The target is a DUF4253 domain-containing protein from Cyanophyceae.

Target sequence: MINLEQFRQEMEDWIINVVSIPNPLTGNFPPCPYAKAAWLNNRVSLRWFHGPELPELLMEQIKTWNDDFEMVLFGCDPQNLDAQTLEKYITEANYILPEHDLVALASPHPDKEYNTNNANNVNDVIITHPKYVLASVQSFSQLQEASDELFRLGYFQYWSEEKLAVMKAERASR

Starting minibinder sequence: SPSLPPEQARELYGSYRAMHLSKKLFRKAQKGERMAPEQIEFMRIFLRVMYNIPAEPMTDEDTIRAFMAVMEQ

Co-folded model of the target and the binder:
């Protein structure tokens, strides 16, 4: 049984002390540069889920999206949702969400194995929470503005061309 | 931007996510719809990574044609 107060505290710790900290392996950028400010300003809505209802929760955001948020972050027990199913749910939600200026994202699944021999794979390892499956919904237009700013600042200079090409083509294909 | 080692690039481009994108672009090309530059760049990298078709400069049209040819398998 999940302790929701413990879940919230662990997310706060991870956001403040892990993904928002400059990391020399990612060019001295934090892996998630905007996460700490969003959390501390109460612009992250945190939700627990049990696995199979994730597609419905993602679609609910179309009706319930609140401009006070930058992100709705969903967490669940990794025993309830495997990596392949998570990827499928996110992919399928993004057939529809962008029509409503929303996008679904997920951190890599805690059980995903990595081969790290460049900075982009190291970033994926850093943003993987060791205990929880994490998915989110964000504003598509706000995410695009943030990405454009990060591109101008050099954040993506260490990303592999292969990973950038997938990301850019997906964004162009919505 | 650096390049991934070939084995890692093949794992990325064979993932459910990337194969779904590939199928979507294949259907778009079958309909004769115009491709964005980012979509064509994805096709170039897909061809190189998954089929060892060289990174030598191809026109956008040749890239799309080669992509359609391999996806018709």
């Amino acid at each position: 049984m999940i302790n929701l107060e413990q879940f919230r505290q662990e997310m706060e710790d991870w956001i403040i002390n892990v993904v928002s900290i400059p990391n020399p392996l990612t060019g001295n950028f934090p892996p998630c540069p905007y996460a700490k400010a969003a959390w501390l300003n109460n612009r992250v809505s945190l939700r627990w889920f049990h696995g199979p209802e994730l597609p419905e929760l993602l679609m609910e955001q179309i009706k319930t999206w609140n401009d006070d948020f930058e992100m709705v972050l969903f967490g669940c027990d990794p025993q309830n949702l495997d990596a392949q199913t998570l990827e499928k749910y996110i992919t399928e939600a993004n057939y529809i969400l962008p029509e409503h200026d929303l996008v679904a994202l997920a951190s890599p699944h805690p059980d995903k194995e990595y081969n790290t021999n460049n900075a982009n794979n190291v970033n994926d390892v850093i943003i993987t929470h060791p205990k929880y499956v994490l998915a989110s919904v964000q504003s598509f237009s706000q995410l695009q503005e943030a990405s454009d700013e990060l591109f101008r600042l050099g954040y993506f200079q260490y990303w592999s061309e292969e990973k950038l090409a997938v990301m850019k083509a997906e964004r162009a294909s919505r | 931007s650096p390049s991934l080692p070939p084995e890692q690039a093949r794992e990325l481009y064979g993932s459910y996510r990337a194969m779904h994108l590939s199928k979507k672009l294949f259907r778009k090309a079958q309909k004769g719809e115009r491709m964005a530059p980012e979509q064509i760049e994805f096709m170039r990298i897909f061809l190189r990574v998954m089929y060892n078709i060289p990174a030598e400069p191809m026109t956008d049209e040749d890239t799309i044609r080669a992509f359609m040819a391999v996806m018709e398998q």

All structures and binding effects described here are predicted by computation, not measured in a laboratory.

The first mutant, Ser1→Phe, is expected to hurt binding badly. In the starting binder, Ser1 lies against the target's Glu161; with phenylalanine there, the binder cannot be placed with confidence. A bulky, oily ring may suit this charged spot poorly, but there are no reliable new contacts to confirm that. The starting design remains the template, the best design so far and the one on which the next mutant is built.

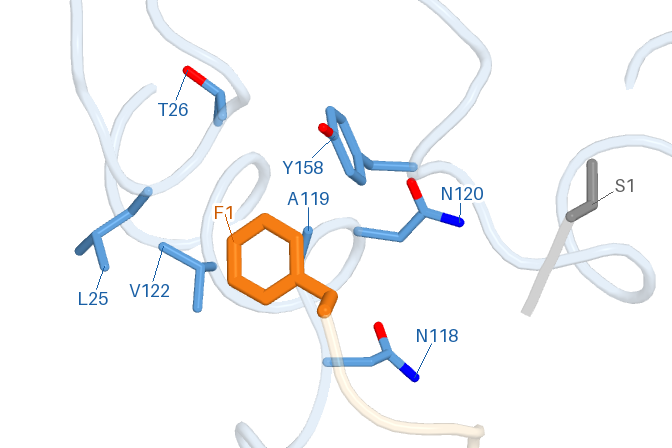
Ser1→Phe is overlaid on the template's pose, with the old side chain gray, the new one orange and target residues, including Asn118, Asn120 and Tyr158, blue. Here and below, any dashes link polar atoms that lie close in one sampled model; only those that persist from model to model count as bonds in the text.

Gln8→Thr, in the binder's first helix, is expected to make little difference. Glutamine hydrogen-bonds to the target's Asn121, whereas the shorter threonine finds no lasting partner, and binder Glu41 now sits near the like-charged target Glu161. The hydrogen bond appears dispensable, but the template keeps Gln8.

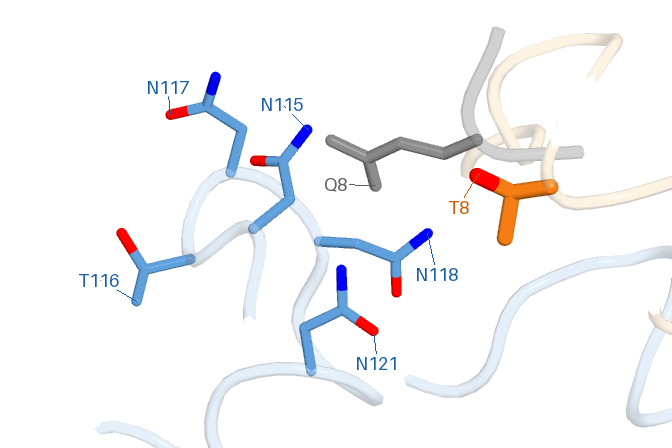
Gln8→Thr is shown with target residues including Asn118 and Asn121.

With Leu4→Tyr, the replacement is expected to help greatly. Both residues, in the binder's opening loop, touch the target's Ser160 and Glu162 and make a backbone hydrogen bond to the latter. Tyrosine also reaches target Asn120 and Lys163. Farther off, binder Leu21 and Gln39 gain contacts with target Val166 and Ala169, respectively, so the benefit may reflect a better overall fit as well as the larger ring. This mutant becomes the template.

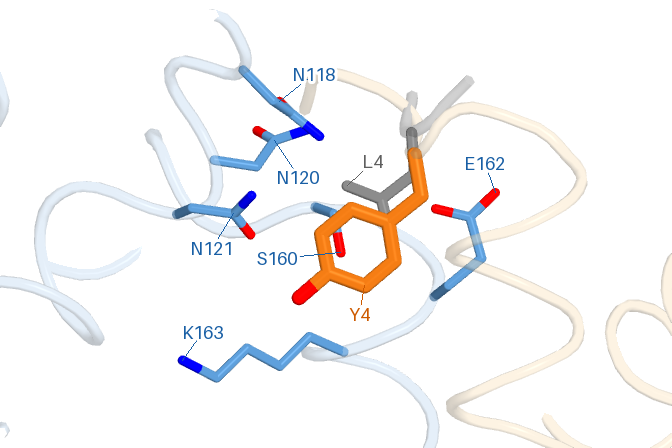
Leu4→Tyr is shown among target residues including Asn120, Ser160, Glu162 and Lys163.

Ile45→Val, in the binder's third helix, is expected to hurt. Isoleucine rests against the target's Glu162, and valine, though one carbon smaller, keeps that contact and adds target Ala165. The contacts do not explain the loss, and Ile45 stays.

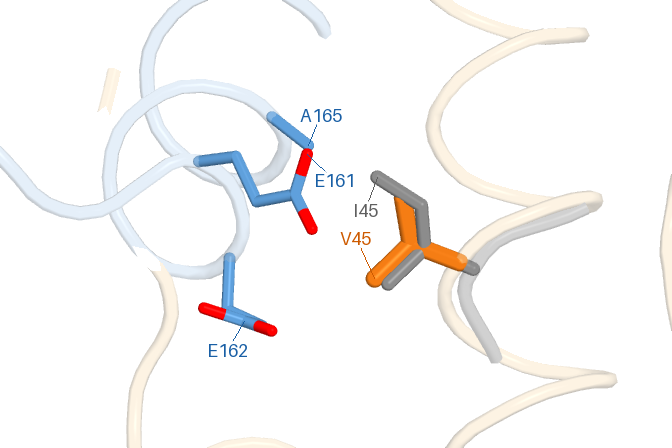
Ile45→Val appears beside target Glu161, Glu162 and Ala165.

In the binder's second helix, Leu21→Met is expected to hurt considerably. Leucine covers the target's Val166, Ala169 and Glu170. Methionine loses Val166, and binder Gln39 parts from target Ala169; new hydrogen bonds elsewhere apparently do not compensate. Branched leucine probably fills this largely nonpolar patch better than a slender, flexible chain, and it is retained.

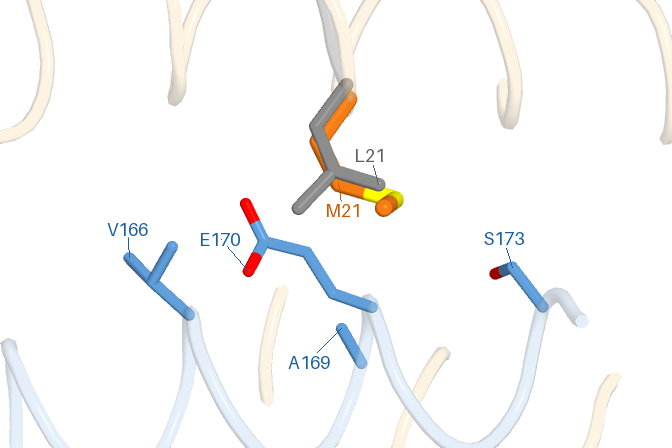
Leu21→Met is shown with target Val166, Ala169, Glu170 and Ser173.

The mutant Phe42→Val is expected to hurt binding severely. From the binder's third helix, phenylalanine meets the same target Val166 and Ala169 that Leu21 touches. With valine, no dependable binding arrangement emerges. The short side chain plausibly leaves a hollow in this hydrophobic cluster, and the template is unchanged.

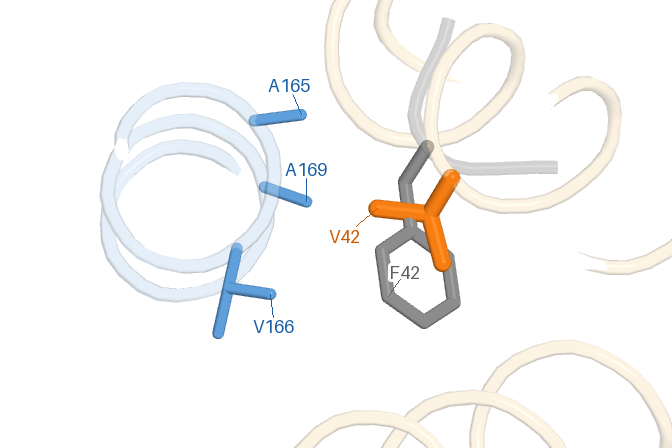
Phe42→Val is overlaid on the template's pose beside target Ala165, Val166 and Ala169.

Ala36→Met, in a binder loop, is expected to hurt. Alanine only grazes the target's Ala172, while methionine settles against it. However, binder Leu21 loses target Val166, and binder Gln39 loses target Ala169. A contact gained at the rim seems to cost better packing nearer the center, so Ala36 stays.

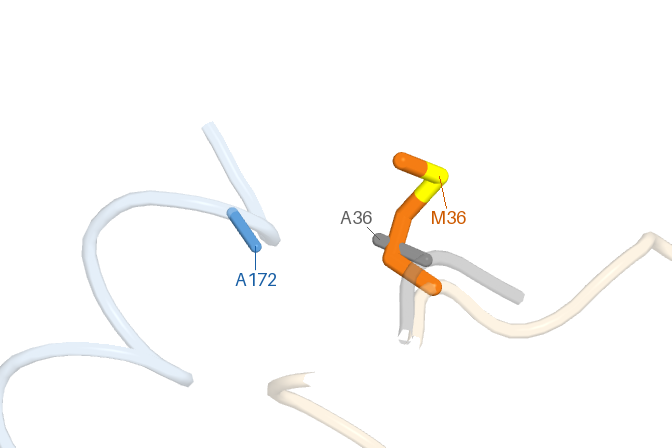
Ala36→Met appears next to target Ala172.

The replacement Lys31→Arg, in the binder's second helix, is expected to help. Neither side chain makes a lasting contact with the target, and both are positively charged, so the interface offers no explanation. Arg31 joins Tyr4 in the template.

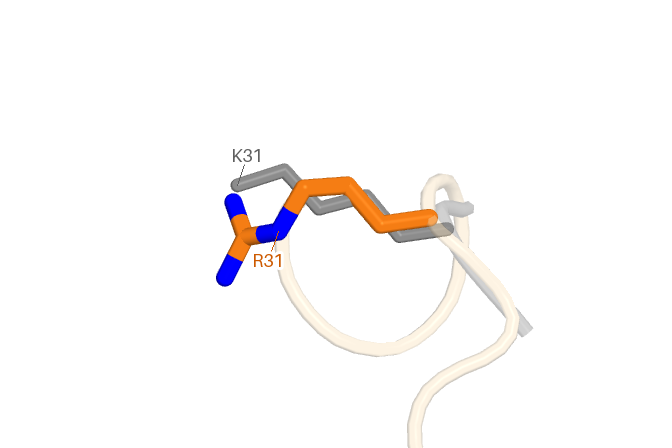
Lys31→Arg is shown with no target residue near enough to draw.

Made together, Lys24→Met + Glu38→Pro are expected to help. Binder Lys24 hydrogen-bonds to the target's Ser173, whereas methionine merely brushes target Arg174. Proline keeps the contacts that Glu38 makes with target Lys168 and Ala172, and neighboring binder Gln39 now touches Ala172 too. Proline often suits the start of a helix and might steady the third one here, but neither replacement is tested alone, so neither can take the credit. Both enter the template.

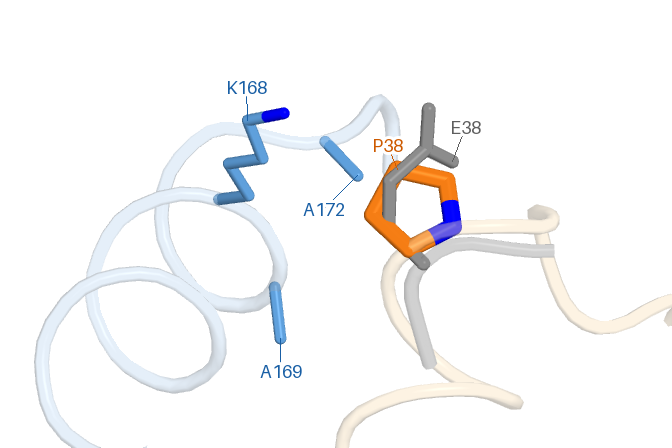
Glu38→Pro is shown with target Lys168, Ala169 and Ala172.

Back in the binder's opening loop, Tyr4→Thr is expected to hurt. Threonine keeps the backbone hydrogen bond and adds hydrogen bonds to the target's Ser160 and Glu162, but gives up packing against target Ser160 and Lys163. Binder Ser3 also loses its bond to target Glu161, and binder Ala9 its contact with Glu162. This suggests that bulk serves the position better than extra polar bonds. Tyr4 stays.

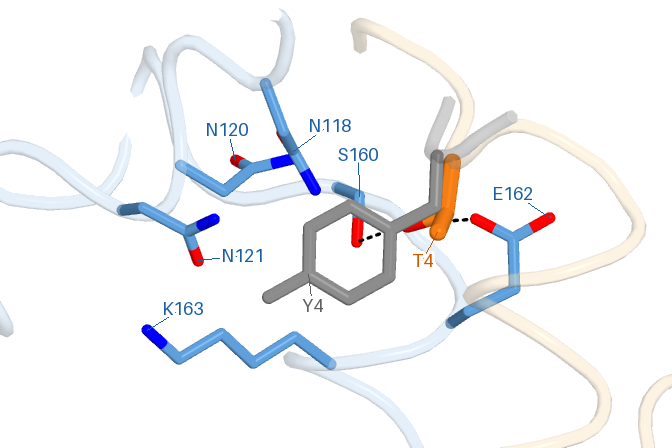
Tyr4→Thr appears among target residues including Ser160, Glu162 and Lys163.

Tyr4→Leu, which restores the binder's original residue, is expected to leave binding about the same. Leucine holds on to the target's Ser160 and Glu162 and trades Lys163 for Asn120, while binder Gln8 loses its bond to target Asn121. The contacts do not settle why tyrosine's large earlier advantage has vanished. The template has since acquired other replacements, so a residue's worth may depend on its background. Tyrosine is kept.

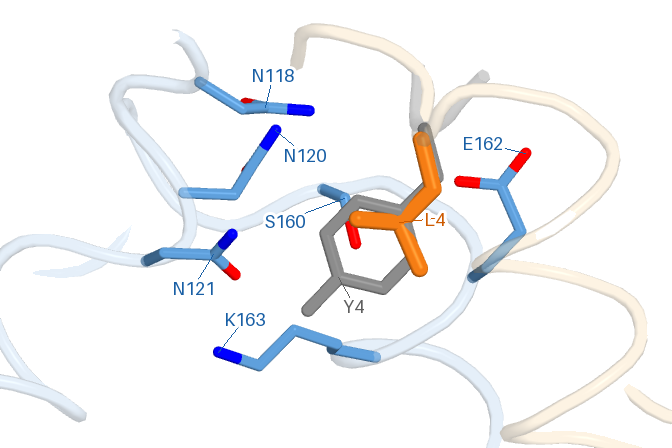
Tyr4→Leu is shown near target residues including Asn120, Ser160, Glu162 and Lys163.

At the start of the binder's second helix, Tyr16→Pro is expected to hurt a great deal. Tyrosine spreads over the target's Glu87, Lys88, Thr91 and Glu92 and hydrogen-bonds to Glu92; proline touches only Glu87. Binder Ser3 and Ser15 lose hydrogen bonds as well. Proline probably lacks the reach to cover this target helix and may also distort the binder's backbone. The template retains Tyr16.

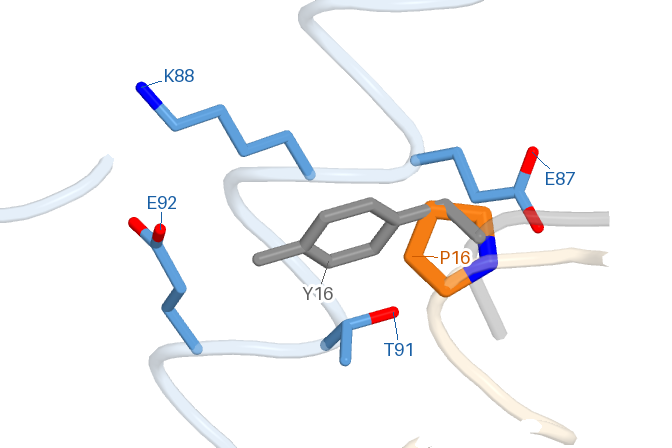
Tyr16→Pro is shown against target Glu87, Lys88, Thr91 and Glu92.

Arg48→His, in the binder's third helix, is expected to hurt. Arginine forms salt bridges with the target's Glu161 and Glu162, while histidine keeps no consistent contact. Being shorter and mostly uncharged at neutral pH, it is presumably a poor partner for this acidic pair. Arg48 stays.

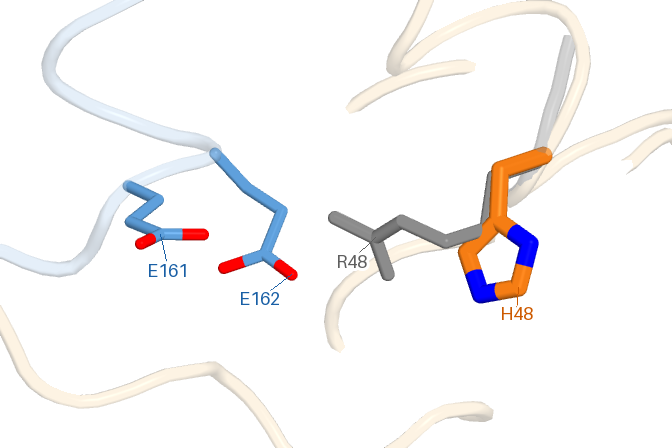
Arg48→His appears beside target Glu161 and Glu162.

Little change is expected from Tyr4→Met. Methionine preserves the packing against the target's Ser160 and Glu162 and the backbone hydrogen bond, though it misses target Lys163. As with leucine, a sizeable nonpolar side chain seems sufficient in this template, without a ring or the Lys163 contact. Tyr4 remains.

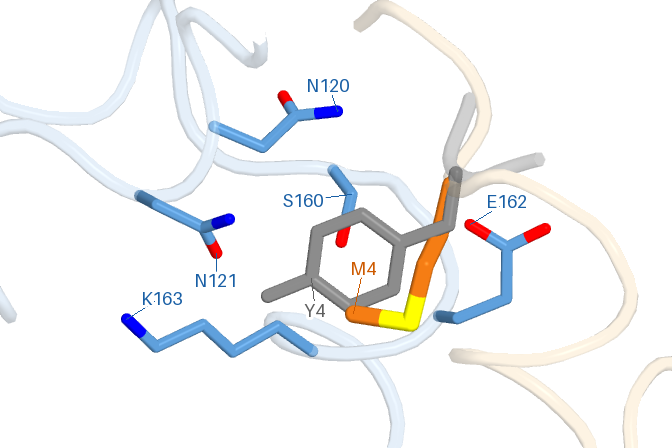
Tyr4→Met is shown with target residues including Ser160, Glu162 and Lys163.

Phe42→Leu is expected to hurt sharply. Phenylalanine lies on the target's Val166 and Ala169, but the leucine mutant, like the valine one, yields no trustworthy placement of the binder. Hydrophobic character alone appears insufficient, and the ring's size or flat shape probably matters. Phe42 stays.

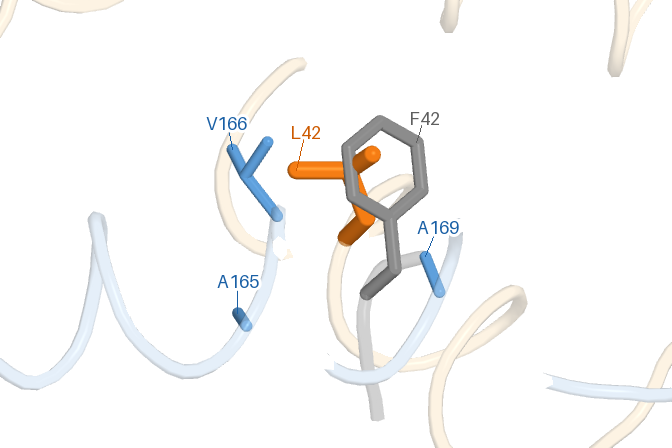
Phe42→Leu is overlaid on the template's pose near target Ala165, Val166 and Ala169.

The best design overall carries Leu4→Tyr + Lys24→Met + Lys31→Arg + Glu38→Pro. It is predicted to bind far better than the starting design, and its interface is modelled with confidence.

Final sequence: SPSYPPEQARELYGSYRAMHLSKMLFRKAQRGERMAPPQIEFMRIFLRVMYNIPAEPMTDEDTIRAFMAVMEQ

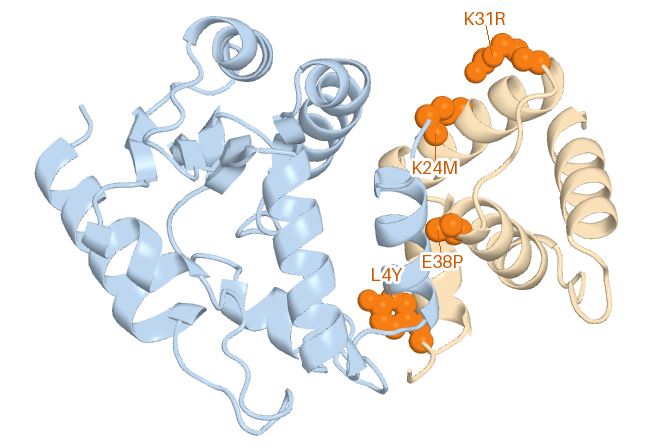
The whole final complex is shown with the target pale blue, the binder pale orange and the side chains that differ from the start as orange spheres.

For this target, the predictions favor a binder that covers the nonpolar patch at target Val166 and Ala169 with closely fitting side chains: an aromatic ring at binder position 42 and a branched leucine at 21. They favor a broad residue such as tyrosine at binder position 16, across the target helix from Glu87 to Glu92, and a long, positive arginine at 48, facing target Glu161 and Glu162. Nearby, binder position 45 does better with isoleucine than valine. Position 4 suits a substantial side chain against target Ser160 and Glu162, with tyrosine, leucine and methionine about equal in the final background. Binder Arg31 and the pairing of Met24 with Pro38 are also favored, for reasons the contacts leave open.

The predictions disfavor phenylalanine at binder position 1, threonine at 4, proline at 16, methionine at 21 or 36, smaller aliphatic residues at 42 and histidine at 48. More broadly, they favor preserving the central packing and charge pairing over adding a hydrogen bond or rim contact at their expense.